Scientist: How does this 72-residue minibinder sit on its target, bacterial small ribosomal subunit protein uS4?

Target: MARYRGPRLARCRRVGVVLPGLTTEATLDRATPPGQHGARRKGKTSDFKDRLIEKQKLRWHYGIMEKQFRKYVTEASRRKGPTGRILITLLESRLDNVVWRLGLAATIPAARQLVVHGHICVNGSRVDRPSFHVKPGQPVSVHEKSKTKPFIIAALEVGASRIRPGFLEFDPATTAGKLVTEPQREDLPFECDPQKIVEFYSQKI

Starting design: EEEPEYEGLTPEQKEAKDMLDEMDDHMSVIFKYLYMMKEEYEGVSEEIEKMLDEIEEGLLNAFMIVNALLNQ

Backbone model:
Amino acid sequence: MARYRGPRLARCRRVGVVLPGLTTEATLDRATPPGQHGARRKGKTSDFKDRLIEKQKLRWHYGIMEKQFRKYVTEASRRKGPTGRILITLLESRLDNVVWRLGLAATIPAARQLVVHGHICVNGSRVDRPSFHVKPGQPVSVHEKSKTKPFIIAALEVGASRIRPGFLEFDPATTAGKLVTEPQREDLPFECDPQKIVEFYSQKI
Amino acid sequence: EEEPEYEGLTPEQKEAKDMLDEMDDHMSVIFKYLYMMKEEYEGVSEEIEKMLDEIEEGLLNAFMIVNALLNQ
């Protein structure tokens, strides 16, 4: 590590903050600054900071605005089961994330662009909503007209070496993948305590 | 249907809630860069680390205020 350098963003591992899905998984663990600077662990400010950081990590990773993120938390709390685990399942099931996890794009922002510009199909039909909820059994594929585009070919070559999570299958012959099961909290590619996020939205200040 | 949290609110209350959500989004971007800077300068400059800690304290207070207003 070089000292006395200005912004060294390419060398700083901002997992979950700047580069979730933009960099290797190895940098994810460094996006969580410890909340121990200043040594003030007492009171509401310290607890609030810990909960806030956890919420922001998830939002930063998926690139979701506060209003939409709160909708996910609300929906997770309405379903039967642990809210925090359901929240992760909902977020991991987003089409833009699934495209990224399949290896069709190097980053979540890049995957989102593929979706928005109509290069991605679900069940054979073009879907241009990054927030589309992918269910088990729904094939996710590259649109036929897009398969010959140089940037798609390049993305597939880069993605061929990606290790896919266990909830996904991918067929390189058809450039299609699907969820074999719902994503689980354990499939999250970085450390996160979803209970702190649930607490953030239920806390009173 | 998509925004059940707005049921029963006046138009002014809905606009205020939307503005608070937008403030959170803007503060979130600042918060992200703050932590990038704190990690970049860790162990590099005590003077800069102190200044970044002061910025963090102010931002956390702003988040607390926005959160309190959203939860009323």
């Amino acid at each position: 590590m070089a000292r006395y350098r200005g912004p060294r963003l390419a060398r700083c591992r901002r997992v979950g903050v700047v580069l979730p899905g933009l960099t290797t998984e190895a940098t994810l663990d460094r996006a969580t600054p410890p909340g121990q600077h200043g040594a003030r662990r007492k009171g509401k400010t310290s607890d609030f900071k810990d909960r806030l950081i956890e919420k922001q990590k998830l939002r930063w990773h998926y690139g979701i605005m506060e209003k939409q993120f709160r909708k996910y938390v609300t929906e997770a709390s309405r379903r039967k089961g642990p809210t925090g685990r359901i929240l992760i399942t909902l977020l991991e099931s987003r089409l833009d994330n699934v495209v990224w996890r399949l290896g069709l794009a190097a980053t979540i922002p890049a995957a989102r662009q593929l979706v928005v510009h109509g290069h991605i199909c679900v069940n054979g039909s073009r879907v241009d909503r990054p927030s589309f909820h992918v269910k088990p059994g729904q094939p996710v594929s590259v649109h036929e007209k897009s398969k010959t585009k140089p940037f798609i070919i390049a993305a597939l070559e880069v993605g061929a070496s990606r290790i896919r999570p266990g909830f996904l299958e991918f067929d390189p012959a058809t450039t299609a993948g699907k969820l074999v099961t719902e994503p689980q909290r354990e499939d999250l590619p970085f450390e996160c305590d979803p209970q702190k996020i649930v607490e953030f939205y239920s806390q009173k200040i | 249907e998509e925004e059940p949290e707005y049921e029963g609110l006046t138009p002014e209350q809905k606009e205020a809630k939307d503005m608070l959500d937008e403030m959170d989004d803007h503060m979130s971007v600042i918060f992200k860069y703050l932590y990038m800077m704190k990690e970049e300068y860790e162990g590099v400059s005590e003077e800069i680390e102190k200044m970044l800690d002061e910025i963090e304290e102010g931002l956390l207070n702003a988040f607390m205020i926005v959160n309190a207003l959203l939860n009323q």

Colleague: The structures and binding outcomes are all computed estimates, not measurements. On the binder's first helix, Asp18, Asp21, Asp24 and Asp25 meet a basic patch formed by target Lys55, Arg59, Lys67 and Arg70, while Ser28, Phe31 and Lys32 gather around target Trp60. The second helix lies against target Phe48, Lys49, Leu52 and Ile205.

Scientist: What happens in the first round, with lysine in place of the binder's Asp24 and threonine in place of Met64?

Colleague: That variant is expected to be a far weaker binder. Asp24 forms salt bridges with target Lys55 and Arg59, which lysine would probably repel, and Met64 rests on target Phe48. The variant has no reliable placement, and neither mutation can be blamed alone.

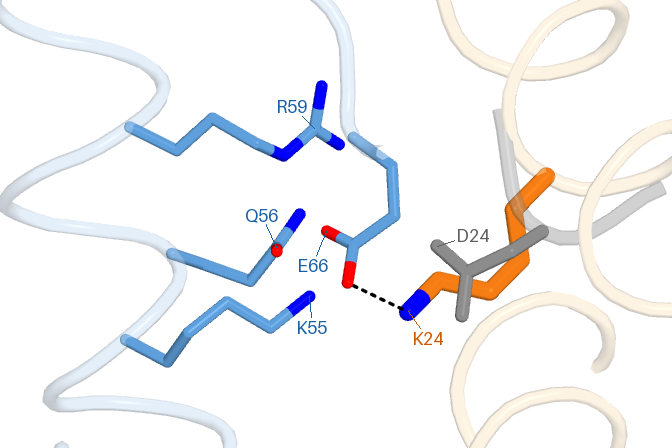
Lysine (orange) in place of Asp24 (gray), with target Lys55, Arg59 and Glu66 (blue). In every panel, a dashed line is a polar contact in that particular model; a bond that most other predictions lack is treated as absent in the text.

Scientist: And serine in place of Glu5, with aspartate in place of Glu56?

Colleague: A much weaker binder is expected. Glu5, in a loop, pairs with target Arg70, and Glu56, on the second helix, with target Lys49. Serine lacks charge and aspartate has less reach, so either pairing could suffer, though the new arrangement is uncertain.

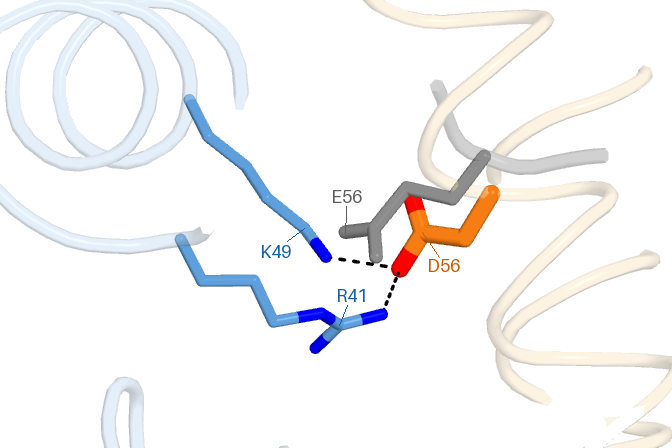
Aspartate in place of Glu56, with target Arg41 and Lys49.

Scientist: What about asparagine in place of Asp53?

Colleague: Predicted binding is about the same, so the starting design remains the current lead. Neither side chain at this second-helix position steadily touches the target, although the binder shifts and its Tyr6 loses a hydrogen bond to target Lys67.

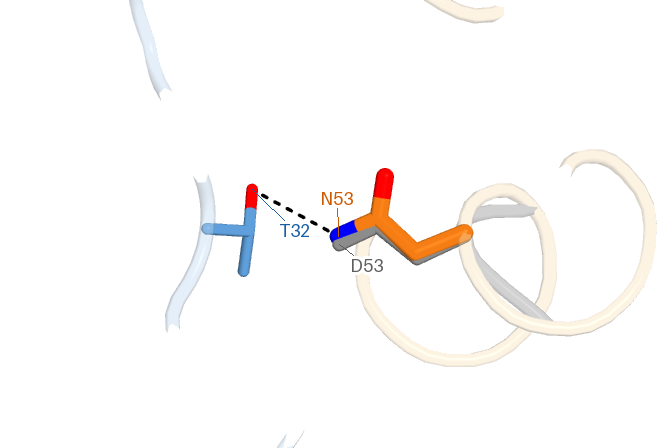
Asparagine in place of Asp53, with target Thr32 and the old binder overlaid on the new pose.

Scientist: Tyrosine in place of Glu56, together with leucine in place of Phe63?

Colleague: This is expected to be a far weaker binder, with no dependable pose. Tyrosine cannot keep the salt bridge to target Lys49, and leucine may cover target Phe48 and Leu52 less fully than the second helix's phenylalanine does. Their effects cannot be separated.

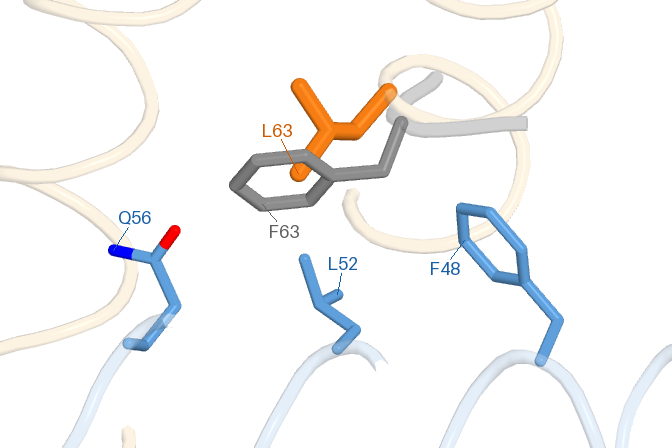
Leucine in place of Phe63, overlaid on the earlier pose, with target Phe48 and Leu52.

Scientist: How does proline in place of Asp24 fare?

Colleague: The prediction is a much weaker binder that cannot be placed with confidence. Proline removes the charge facing target Lys55 and Arg59 and, lacking a backbone amide hydrogen, may also distort the first helix.

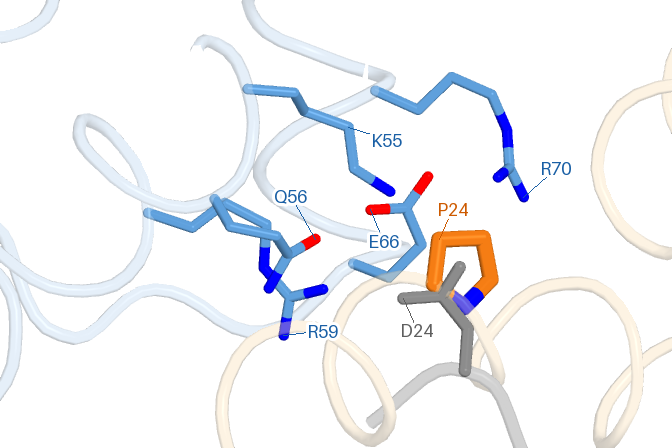
Proline in place of Asp24, overlaid on the earlier pose, with target Lys55 and Arg59.

Scientist: Next door, tyrosine in place of Asp25?

Colleague: Expect a far weaker binder. Asp25 pairs with target Arg59, touches target Met65 and hydrogen-bonds to the backbone of target Glu66. Tyrosine's contacts are unresolved, but a neutral ring seems a poor substitute for that compact carboxylate.

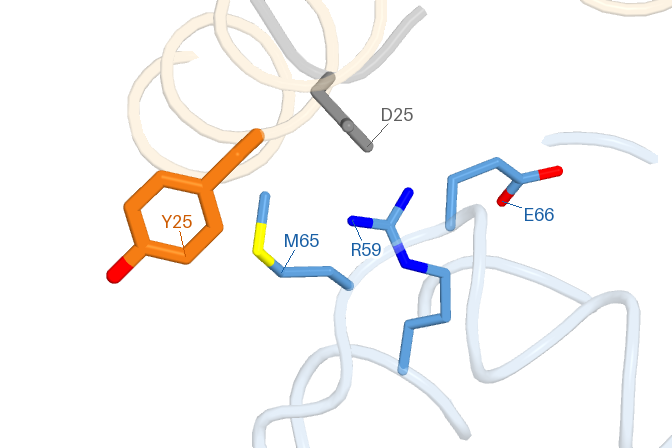
Tyrosine in place of Asp25, with target Arg59, Met65 and Glu66.

Scientist: And tryptophan in place of Asp25?

Colleague: It too is expected to be a much weaker binder, and no trustworthy pose emerges. The bulky, uncharged indole presumably supplies neither aspartate's salt bridge nor its hydrogen bond to the target backbone.

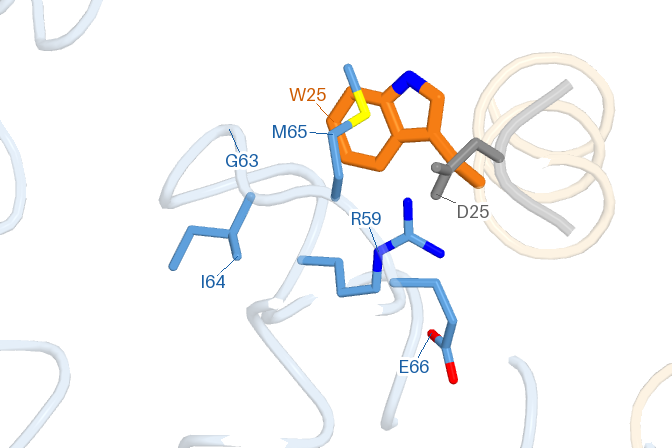
Tryptophan in place of Asp25, overlaid on the earlier pose, with target Arg59, Met65 and Glu66.

Scientist: What does tyrosine in place of Asp24 do?

Colleague: It is expected to make a far weaker binder, again without a clear placement. Although Asp24 lies near the like-charged target Glu66, lysine, proline and tyrosine all remove its attraction to the basic patch, which suggests the acid is worth keeping.

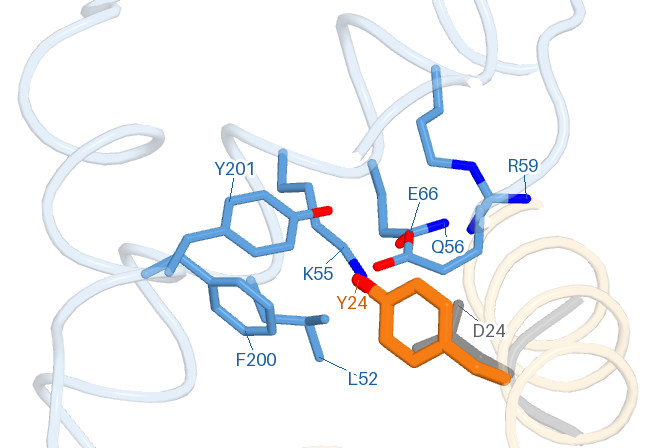
Tyrosine in place of Asp24, overlaid on the earlier pose, with target Lys55, Arg59 and Glu66.

Scientist: Glutamate in place of Met36?

Colleague: Expected binding is essentially unchanged, and the current lead stays. Neither residue makes a lasting target contact from this spot on the first helix. The binder moves, losing the hydrogen bond between its Tyr6 and target Lys67.

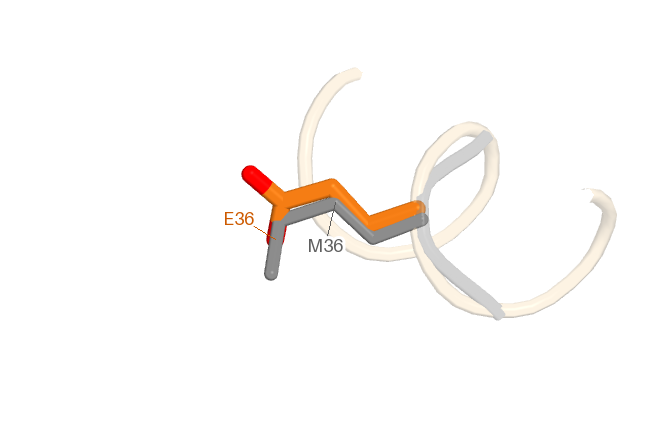
Glutamate in place of Met36, with the old binder overlaid on the new pose.

Scientist: What about leucine in place of Tyr35?

Colleague: This is expected to be a far stronger binder, and it becomes the current lead. Tyrosine leans on target Ile53, whereas leucine meets target Arg14 and Trp60. The binder shifts, bringing its Lys32 against target Leu9 and its Lys38 against the like-charged target Arg14, while the Tyr6 hydrogen bond goes. The smaller hydrophobic side chain may let the first helix settle better.

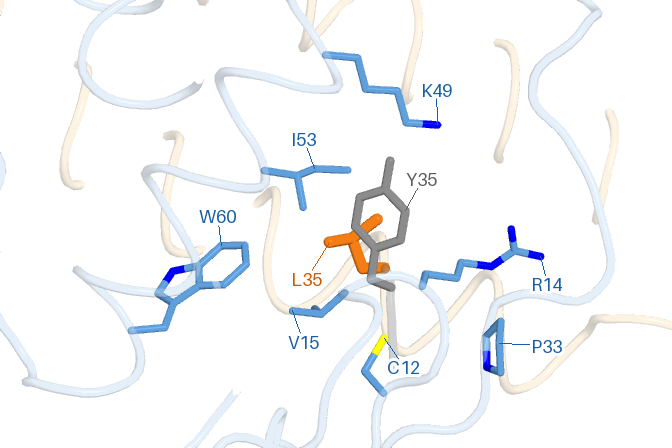
Leucine in place of Tyr35, with target Arg14, Ile53 and Trp60.

Scientist: From there, glutamate in place of Ser28 and tryptophan in place of Leu35?

Colleague: Together they are expected to give a much weaker binder, with no reliable pose. Ser28 hydrogen-bonds to target Gln56 and Trp60, and Leu35 touches that same tryptophan. Both mutations add bulk, so either might crowd it.

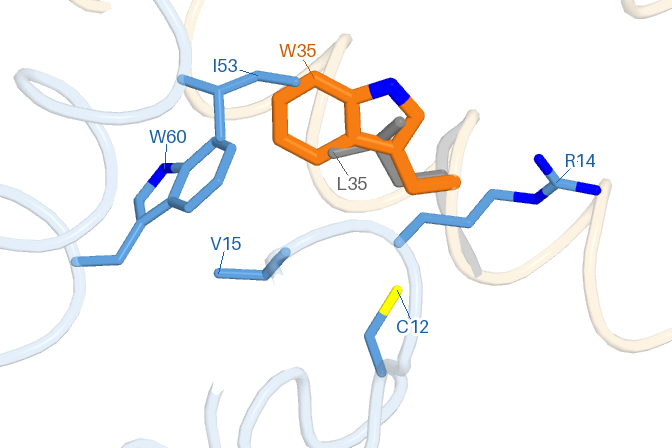
Tryptophan in place of Leu35, overlaid on the earlier pose, with target Arg14, Ile53 and Trp60.

Scientist: How does the round with alanine in place of Glu39 and phenylalanine in place of Asn67 go?

Colleague: A stronger binder is expected, and both mutations join the current lead. Alanine gives up Glu39's first-helix contacts with target Cys12 and Arg13, including a salt bridge. On the second helix, phenylalanine keeps asparagine's contacts with target Phe200 and Ile205 and adds Phe48 and Gln203. A ring plausibly suits that largely hydrophobic patch, but neither mutation is tested alone. As the binder shifts, its Tyr6 hydrogen bond returns, while its Asp24, Lys32 and Leu35 part from target Lys55, Leu9 and Arg14, respectively.

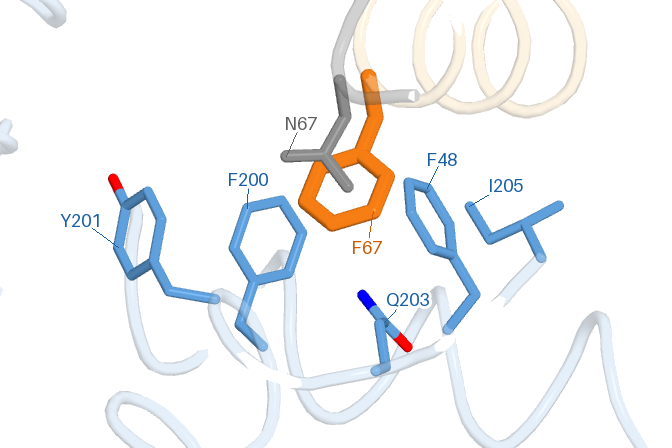
Phenylalanine in place of Asn67, with target Phe48, Phe200, Gln203 and Ile205.

Scientist: And leucine in place of Asp25?

Colleague: That is expected to be a weaker binder than the current lead. Leucine still touches target Met65 but loses the salt bridge to Arg59 and the hydrogen bond to Glu66's backbone. As with the aromatic replacements, the missing carboxylate is the likely cause.

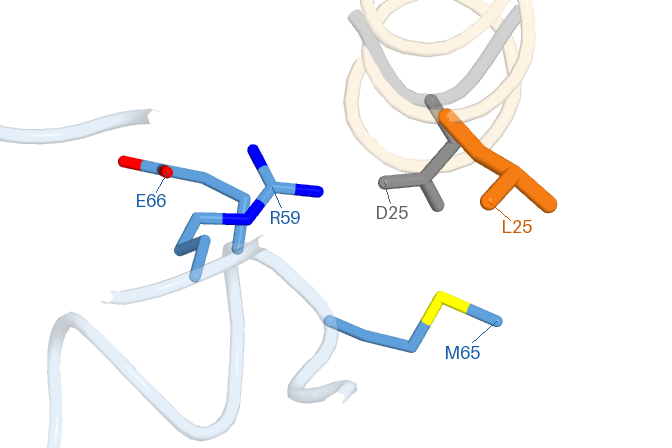
Leucine in place of Asp25, with target Arg59, Met65 and Glu66.

Scientist: What about tyrosine in place of Asp21?

Colleague: The result is expected to be a stronger binder and becomes the current lead. Aspartate touches target Lys67 and pairs with Arg70; tyrosine lies against both and target Glu66, perhaps using their side chains' hydrocarbon stretches. The pose adjusts so that binder Leu70 touches target Arg70 and binder Asn71 hydrogen-bonds to it. Binder Glu5 loses its salt bridge to that arginine, and binder Phe67 leaves target Phe48.

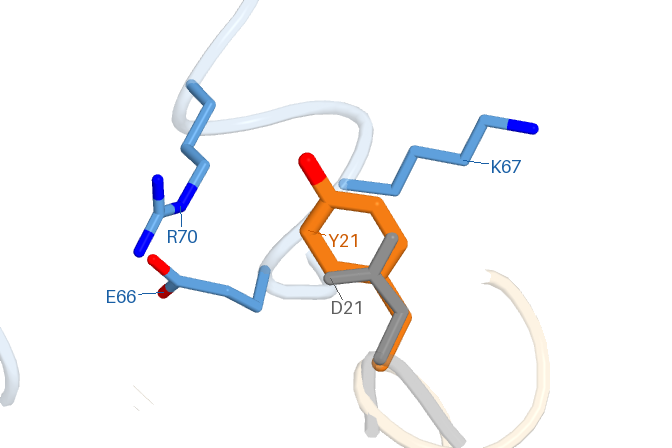
Tyrosine in place of Asp21, with target Glu66, Lys67 and Arg70.

Scientist: Methionine in place of Phe67?

Colleague: It is expected to bind about equally well, so phenylalanine stays. Methionine keeps the contacts with target Phe200, Tyr201 and Ile205 but not Gln203, and binder Met64 now reaches target Thr45. A flexible hydrophobic chain apparently serves here too.

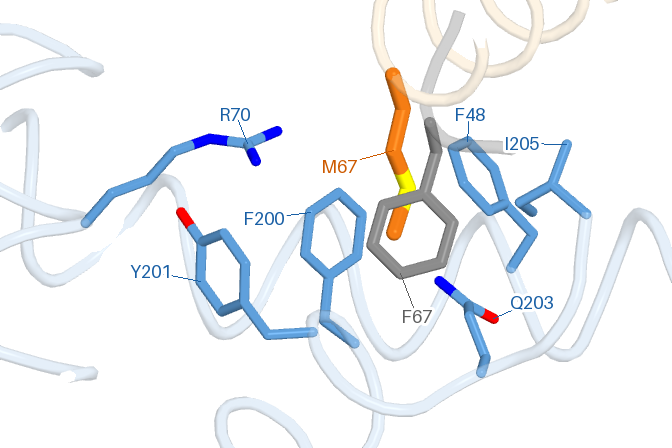
Methionine in place of Phe67, with target Phe200, Tyr201 and Ile205.

Scientist: Which design comes out best overall?

Colleague: The one carrying Tyr21, Leu35, Ala39 and Phe67, which is expected to be a far stronger binder than the start and has a confidently modelled interface.

Final design: EEEPEYEGLTPEQKEAKDMLYEMDDHMSVIFKYLLMMKAEYEGVSEEIEKMLDEIEEGLLNAFMIVFALLNQ

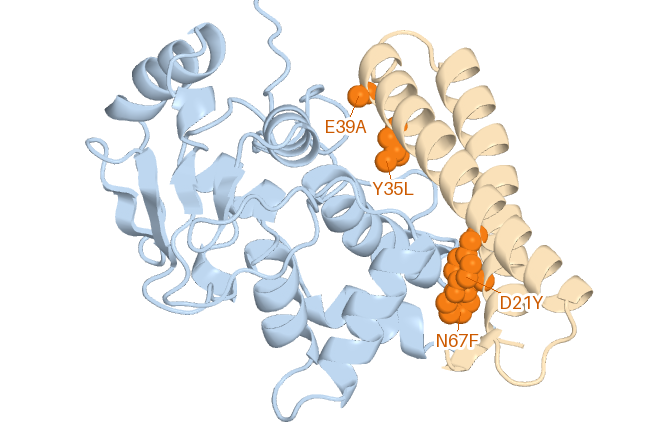
The final complex, with the target pale blue, the binder pale orange and side chains that differ from the start as orange spheres.

Scientist: So what does this target want from a binder?

Colleague: The predictions favor aspartates at binder positions 24 and 25, facing target Arg59, and tyrosine at 21, against target Glu66, Lys67 and Arg70. Around target Trp60, they favor a modest hydrophobic residue such as leucine at 35, alongside the retained small, polar Ser28 and aromatic Phe31. On the second helix, phenylalanine or methionine at 67 suits target Phe200, Tyr201 and Ile205. Binder Glu56 stays paired with target Lys49, and Phe63 and Met64 cover target Phe48, though evidence for these and Ser28 comes only from paired mutations. The predictions argue against removing the acid at 24 or 25, putting proline at 24, or enlarging 28 and 35 together.